# Reshaping a nanobody against ferrous iron transport protein A

Our target is bacterial ferrous iron transport protein A: MTLNELKAGQSCKINAVNGSGALRDRLLDMGLTPGTKVALRKIAPMGDPIQVTLRGYELTLRVDDAKSIEIEKEA

Our starting binder is a nanobody: DVQLVESGGGLVHPGGSLRLSCAASGRTISDLAMGWFRQAPGKDREFVAAISWNGGFTYYADSVQGRFTISRDNDKNSVYLQMNSLKPEDTAVYYCAAEPFLFLPDRPRFYDYWGRGTQVTVSS

Backbone model:
Amino acid sequence: MTLNELKAGQSCKINAVNGSGALRDRLLDMGLTPGTKVALRKIAPMGDPIQVTLRGYELTLRVDDAKSIEIEKEA
Amino acid sequence: DVQLVESGGGLVHPGGSLRLSCAASGRTISDLAMGWFRQAPGKDREFVAAISWNGGFTYYADSVQGRFTISRDNDKNSVYLQMNSLKPEDTAVYYCAAEPFLFLPDRPRFYDYWGRGTQVTVSS
């Protein structure tokens, strides 16, 4: 499943970051790397963007970009 | 490939208000997250406020929460900071900044584009 499919209050572990170019590089630089634990905190009222937490900070990303991040859902 | 120019700074008495503007040129800001940072003399640059692409999320430093309001007008290619109930501690140079790709609101190193700043002085 991909990060955009996570619901608010749920957590996951990243399996892979797909795609290429500057967006992928920025995702990896910000710590969205395989094995990283991520929690979905909020979804904006229009369903986009989404706010996650990882490594002690908050990251907001677009739903389209979250589709490139493969995850394993956690309890 | 975007140029940011702040305006609206000045001298104001404690308790007063100012509205800062940040005008962008070179590209539209519709796909940029936008932020305001400030730096007082002898201090590190600190986060003030930030806003996502379409305004779906806004973020504020604890020290300004409830007093400052960030907004954006993508039609005018501009971002604003309404500053109310100003205190001497708010005295600083205020910088407009933009973050492409992703949005990490309070980390200045992830903002690729910066304005030159506008001075705000809150003094009796």
């Amino acid at each position: 499943m991909t990060l955009n499919e996570l619901k608010a209050g749920q957590s996951c572990k990243i399996n892979a970051v797909n795609g290429s170019g500057a967006l992928r590089d920025r995702l990896l630089d910000m710590g969205l790397t395989p094995g990283t634990k991520v929690a979905l905190r909020k979804i904006a009222p229009m369903g986009d963007p989404i706010q996650v937490t990882l490594r002690g900070y908050e990251l907001t990303l677009r739903v389209d970009d979250a589709k490139s991040i493969e995850i394993e859902k956690e309890a | 490939d975007v140029q940011l120019v702040e305006s609206g700074g000045g001298l104001v008495h404690p308790g007063g208000s100012l509205r800062l503007s940040c005008a962008a040129s070179g590209r539209t800001i519709s796909d940029l997250a936008m932020g305001w940072f400030r730096q007082a003399p002898g201090k590190d640059r600190e986060f003030v406020a930030a806003i996502s692409w379409n305004g779906g999320f806004t973020y504020y430093a604890d020290s300004v929460q409830g007093r400052f309001t960030i907004s954006r007008d993508n039609d005018k290619n501009s971002v604003y900071l309404q500053m109310n109930s100003l205190k001497p501690e708010d005295t600083a140079v205020y910088y407009c900044a933009a973050e492409p790709f992703l949005f990490l609101p309070d980390r200045p190193r992830f903002y690729d584009y910066w304005g030159r700043g506008t001075q705000v002085t809150v003094s009796s």

Residues are numbered sequentially along each chain, not by an antibody scheme. Nobody has made or assayed these binders: every structure and outcome is computed.

Let's look at the site. On one side, a target helix presents L23, L27 and M30 beside the charged R26 and D29. On the other lie the target's K42–Q51 stretch and a strand running through T60 toward R62. The nanobody's CDR2 loop sets W53 and F57 against that second surface, while CDR3 reaches the helix with F101, L102, L104 and F110. Each design is built on, and compared with, the best so far, which we'll call the parent.

## Design 1: S52Y/L104N/F110I

With S52Y/L104N/F110I, the nanobody is less likely to bind, by the model. In the parent, L104 rests on target M30, Y57 and L59, F110 also covers M30, and S52 just grazes target P49. A polar asparagine and a smaller isoleucine may cover that greasy surface poorly, but the variant has no reliable pose in which to check. We keep the starting sequence.

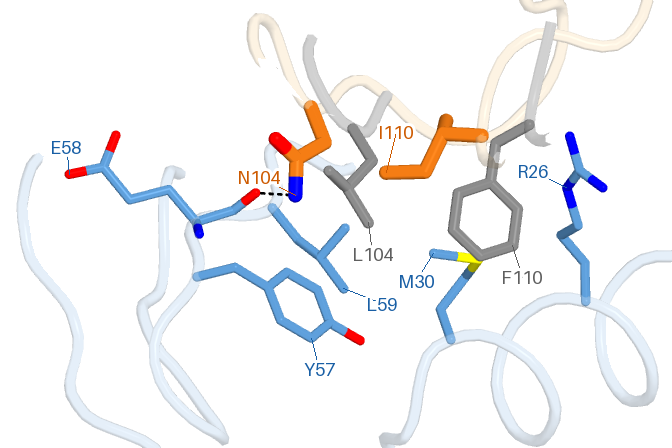
L104N and F110I near target R26, M30, Y57 and L59, with old side chains gray, new ones orange and target residues blue. Throughout, dashed lines are the polar contacts of just the one model drawn; the text follows the consensus of the predictions, so the two can differ.

## Design 2: G56E/L102E/D106G

G56E/L102E/D106G is predicted to boost binding greatly. Where glycine hardly reached the target, E56 lies against its A44 and P49. Binder E102 keeps leucine's contacts with target L27 and M30, gives up R26, adds L61 and D65, and hydrogen-bonds to the backbone of R62. Position 106 makes no lasting contact either way.

The added contacts may outweigh the repulsion between E102 and target D65, though we can't credit any one mutation. All three go into the new parent.

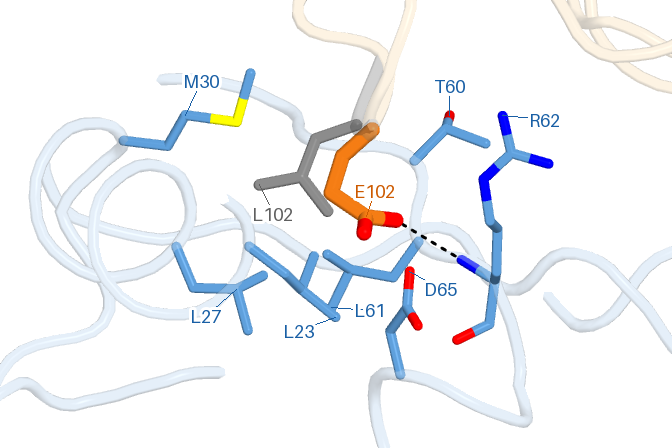
L102E among target L27, M30, L61, R62 and D65.

## Design 3: D31E/E56I/E102K

Next comes D31E/E56I/E102K, which is predicted to diminish binding sharply. You might expect lysine at 102 to welcome target D65. But it also brings positive charge near target R62, which the parent hydrogen-bonds through E102 and the backbone of D31. With E56 replaced too, and no dependable pose, the cause stays open.

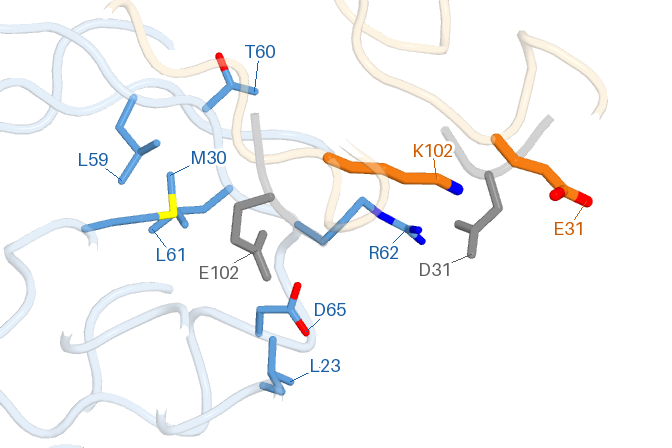
E102K and D31E beside target L61, R62 and D65.

## Design 4: E102P/F103I

The model makes E102P/F103I less likely to bind. Binder P102 sits against target L27, M30, L59 and L61, and I103 retains phenylalanine's backbone hydrogen bond with target T60. However, both E102 and F101 give up their hydrogen bonds to target R62. Those losses may matter more than a new salt bridge from binder E99 to target R26. Design 2 remains the parent.

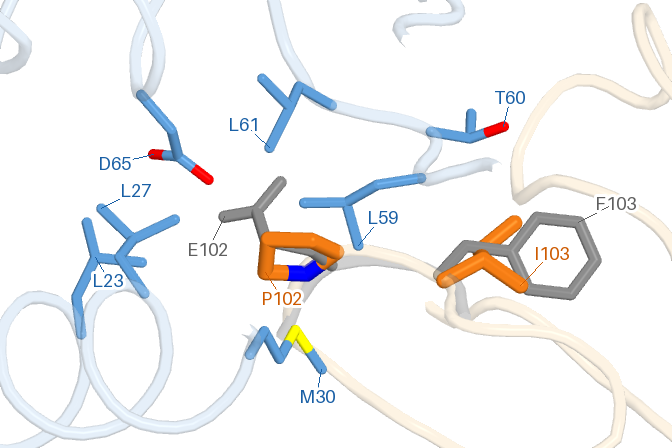
E102P and F103I against target L27, M30, L59, T60 and L61.

## Design 5: E56L/E102K/D112N

For E56L/E102K/D112N, predicted binding falls steeply, and no convincing pose emerges. Neutral N112 cannot form the parent's salt bridge with target R26, and leucine changes the side chain lying on target A44 and P49. As in design 3, lysine at 102 arrives together with the loss of E56, so we can't separate their effects.

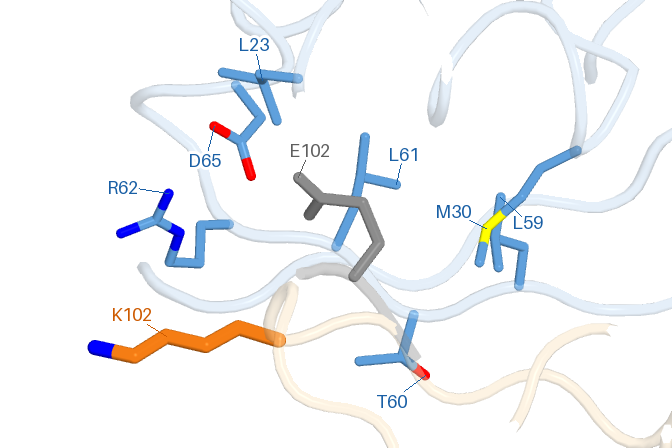
E102K near target M30, L61, R62 and D65.

## Design 6: P100A/P105T

P100A/P105T is more likely to bind, by the model, and becomes the parent. Both prolines only brushed the target. A100 has no stable contact, whereas T105 now touches target M30.

Proline restricts the backbone, so these replacements may let CDR3 settle differently. Indeed, binder F103 now lies among target R26, L27, M30, L59 and L61, while E102 moves to P49, T60 and R62. In CDR2, W53 gains a hydrogen bond to the backbone of target D48 but leaves T60 and L61.

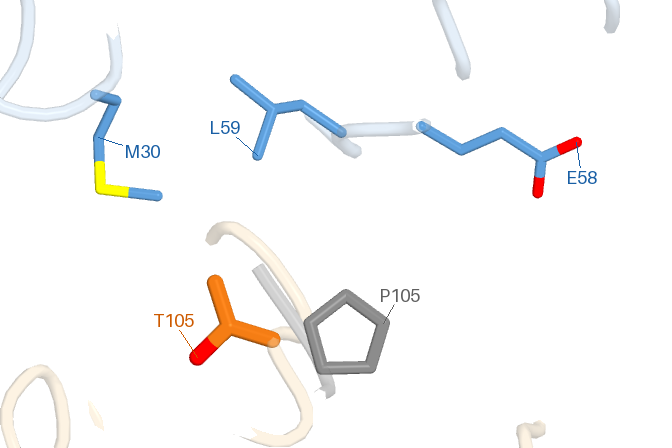
P105T alongside target M30, E58 and L59.

## Design 7: S52N/F57N/F101Y

Introducing S52N/F57N/F101Y is predicted to diminish binding severely. The parent's F57 spreads over target K42, A44, P49 and T60, with S52 also on P49, and F101 leans on target A22, L23 and R26. Asparagine lacks that broad nonpolar face, and tyrosine adds a hydroxyl near a largely greasy patch. Either could hurt, but the model finds no pose it trusts.

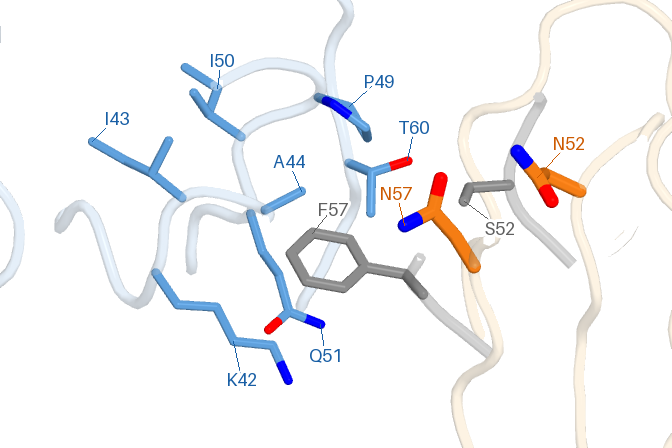
F57N and S52N facing target K42, A44, P49 and T60.

## Design 8: E102P/F103I

On this parent, E102P/F103I leaves the nanobody less likely to bind, by the model. P102 keeps only target R62 of glutamate's partners. I103 holds target L27 and M30, but loses R26, L59, L61 and the backbone hydrogen bond with T60. In this loop, isoleucine seems to fill less of the surface than the ring did. We stay with design 6.

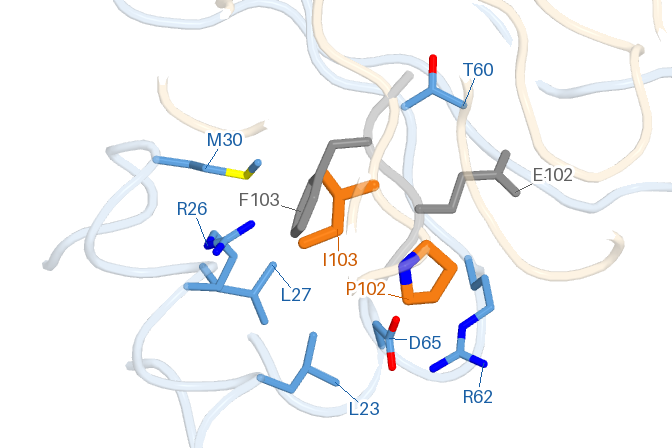
F103I and E102P near target R26, L27, M30, T60 and R62.

## Design 9: D31N/F57Y/E102T

D31N/F57Y/E102T is far less likely to bind, according to the model. Binder Y57 gains a hydrogen bond to target Q51, and T102 makes one to target R62. Yet N31 loses the backbone bond to R62, binder W53 loses its bond to target D48, and binder Y57 and E56 both leave target A44. Removing negative charges near R62 may also cost something. New hydrogen bonds don't guarantee a better prediction.

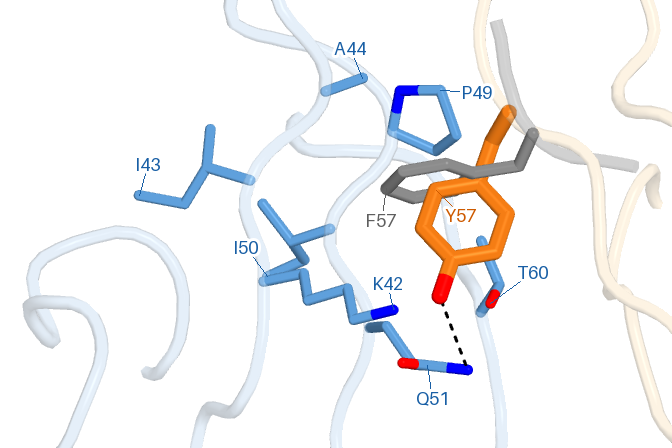
F57Y among target K42, A44, P49, Q51 and T60.

## Design 10: W53Y/L104H

With W53Y/L104H, we see a large drop in predicted binding and no reliable pose. The parent's W53 covers target D48, P49 and R62 and hydrogen-bonds to the D48 backbone. Tyrosine is smaller and places its donor elsewhere, so it may not do both jobs. Histidine also puts a polar ring where L104 met target T60.

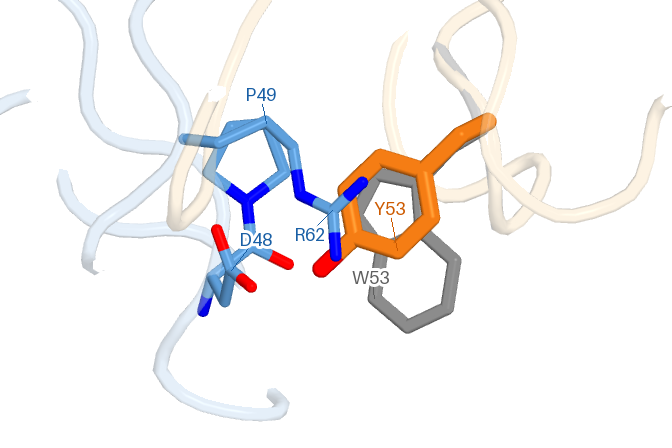
W53Y laid onto the parent's pose, beside target D48, P49 and R62.

## Design 11: F57Y/F101I/D112E

The combination F57Y/F101I/D112E is predicted to diminish binding greatly. These look like mild changes, yet the model can't place the binder with confidence. Isoleucine removes the flat ring from target A22, L23 and R26, glutamate lengthens the salt-bridge partner of R26, and tyrosine adds a hydroxyl near target K42. Shape may matter as much as chemical class.

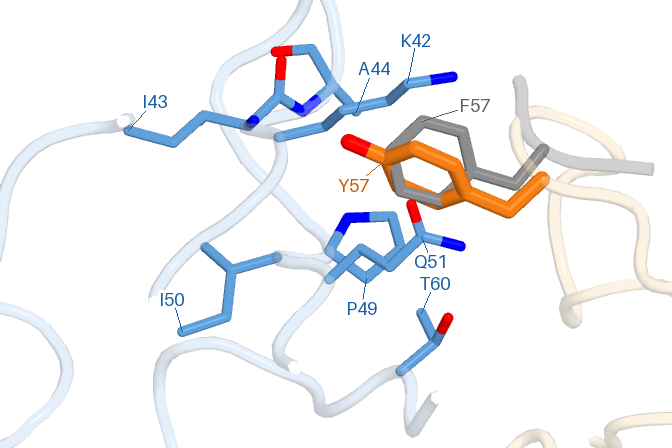
F57Y set against target K42, A44, P49 and T60.

## Design 12: N54D/F101Y/F103P

By the model, N54D/F101Y/F103P is much less likely to bind, and its pose is uncertain. The parent's N54 hydrogen-bonds to the backbone of target D48; aspartate has no side-chain donor and brings a like charge. Proline at 103 has neither a backbone NH to offer target T60 nor phenylalanine's reach across L27 and M30. Y101 again adds a hydroxyl by the target helix.

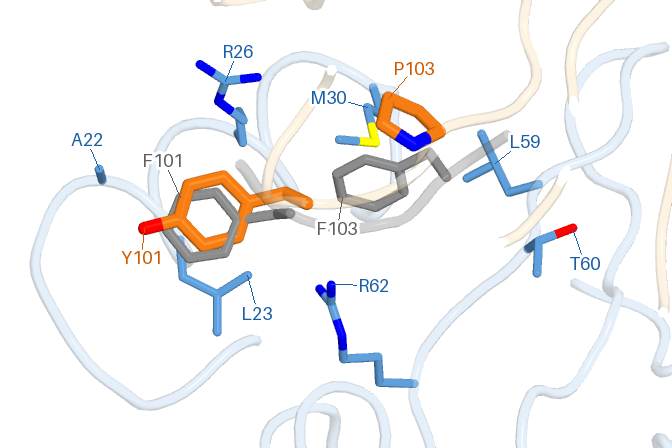
F103P and F101Y near target A22, L23, R26, M30 and T60.

## Design 13: N54D/F101Y/F110L

N54D/F101Y/F110L also lowers predicted binding sharply, leaving no trustworthy pose. Here F103 is intact, so the proline in design 12 isn't needed for a large loss. The shared N54D/F101Y pair is suspect, but leucine at 110 also removes a ring from target R26, D29 and M30.

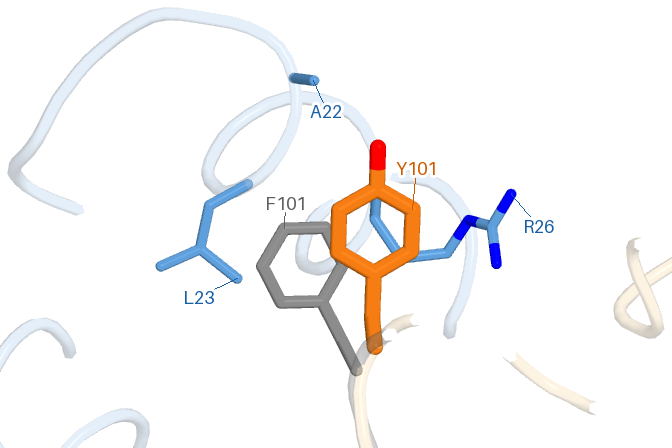
F101Y next to target A22, L23 and R26.

## Design 14: A100P/E102P/F103I

A100P/E102P/F103I is predicted to boost binding, and becomes the parent. P102 touches only target R62, while I103 covers target L27, M30 and L59, less than phenylalanine did. Binder W53 trades its bond to target D48 for contact with T60 and L61.

Now compare design 8, which differs only in having alanine at 100. Proline there turns a predicted loss into a gain without any steady target contact, perhaps by shaping the loop for P102 and I103. And design 4 differs only in having proline at 105, so T105 also helps in this setting.

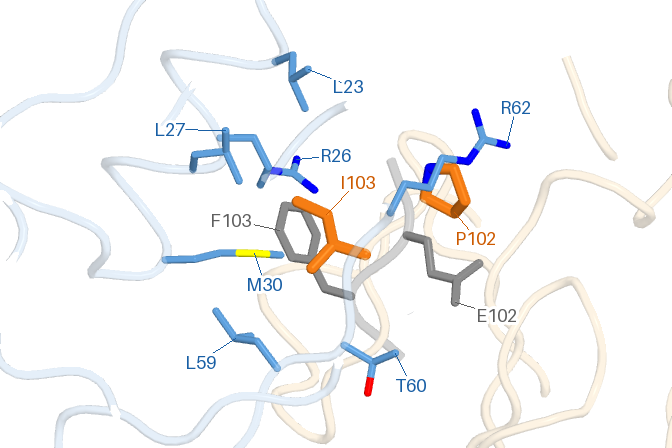
F103I and E102P facing target L27, M30, L59 and R62.

## Design 15: F57L/I103M/R109E

Making F57L/I103M/R109E is predicted to diminish binding substantially. Binder L57 keeps target K42, A44 and P49 and adds I50, but loses Q51 and T60. M103 exchanges target L59 for R26 and L61. Reversing the charge at 109 breaks a salt bridge with target D29. That break and the thinner coverage of T60 are plausible causes.

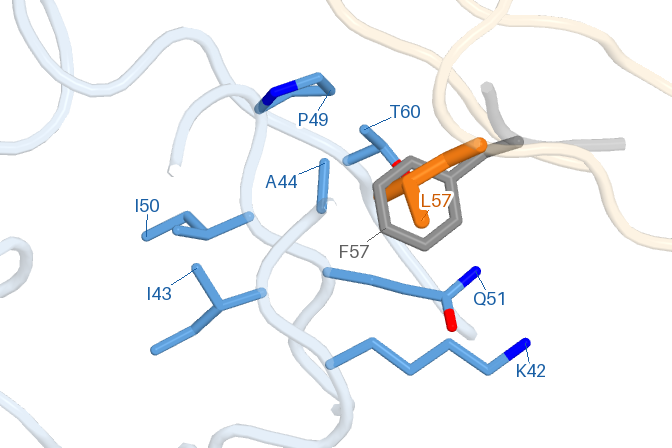
F57L among target K42, A44, P49, I50, Q51 and T60.

## Design 16: F57T/L104F/R109M

F57T/L104F/R109M is far less likely to bind, by the model, and has no credible pose. Threonine is probably too short to span target K42 through T60 as F57 did, and methionine cannot form the salt bridge with target D29. A bulkier F104 might also disturb the backbone hydrogen bond that the parent's L104 makes with target T60.

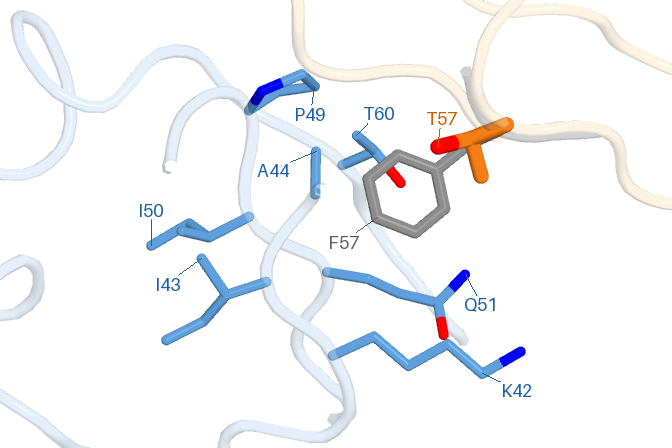
F57T laid onto the parent's pose, near target K42, A44, P49, Q51 and T60.

## What this target wants

The best overall is design 14, carrying G56E/L102P/F103I/P105T/D106G: DVQLVESGGGLVHPGGSLRLSCAASGRTISDLAMGWFRQAPGKDREFVAAISWNGEFTYYADSVQGRFTISRDNDKNSVYLQMNSLKPEDTAVYYCAAEPFPILTGRPRFYDYWGRGTQVTVSS

Its modelled interface is confident, and it is predicted to be far more likely to bind than the start.

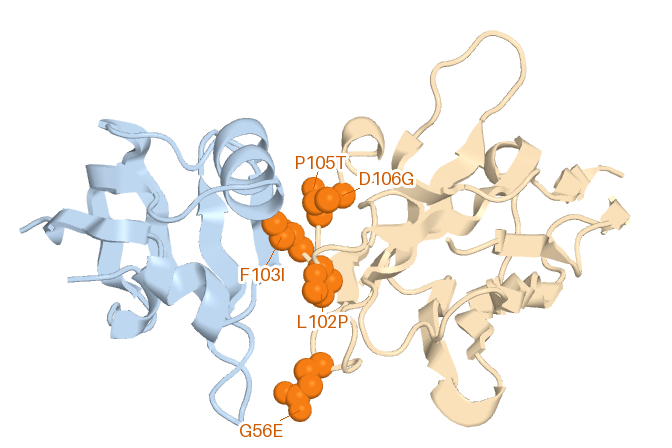
The whole final complex, with the target pale blue, the binder pale orange and side chains that differ from the start as orange spheres.

The predictions favor aromatic cover from CDR2: W53 over target P49 and R62, F57 across target K42, A44 and P49, and Y59 hydrogen-bonding to target T60. Against the helix, they favor nonpolar CDR3 side chains, with F101 on target A22 and L23, I103 on L27 and M30, and F110 on M30. Binder L104 pairs its backbone with target T60. Complementary charges complete the interface, with binder E99 and D112 meeting target R26, and binder R109 meeting target D29.

Loop context matters too: P102 and I103 are favored only with both P100 and T105 present. The predictions argue against replacing the binder's rings at 53, 57, 101 or 110, putting lysine at 102, or giving up those salt bridges, although each of these changes came with other mutations and none was judged alone.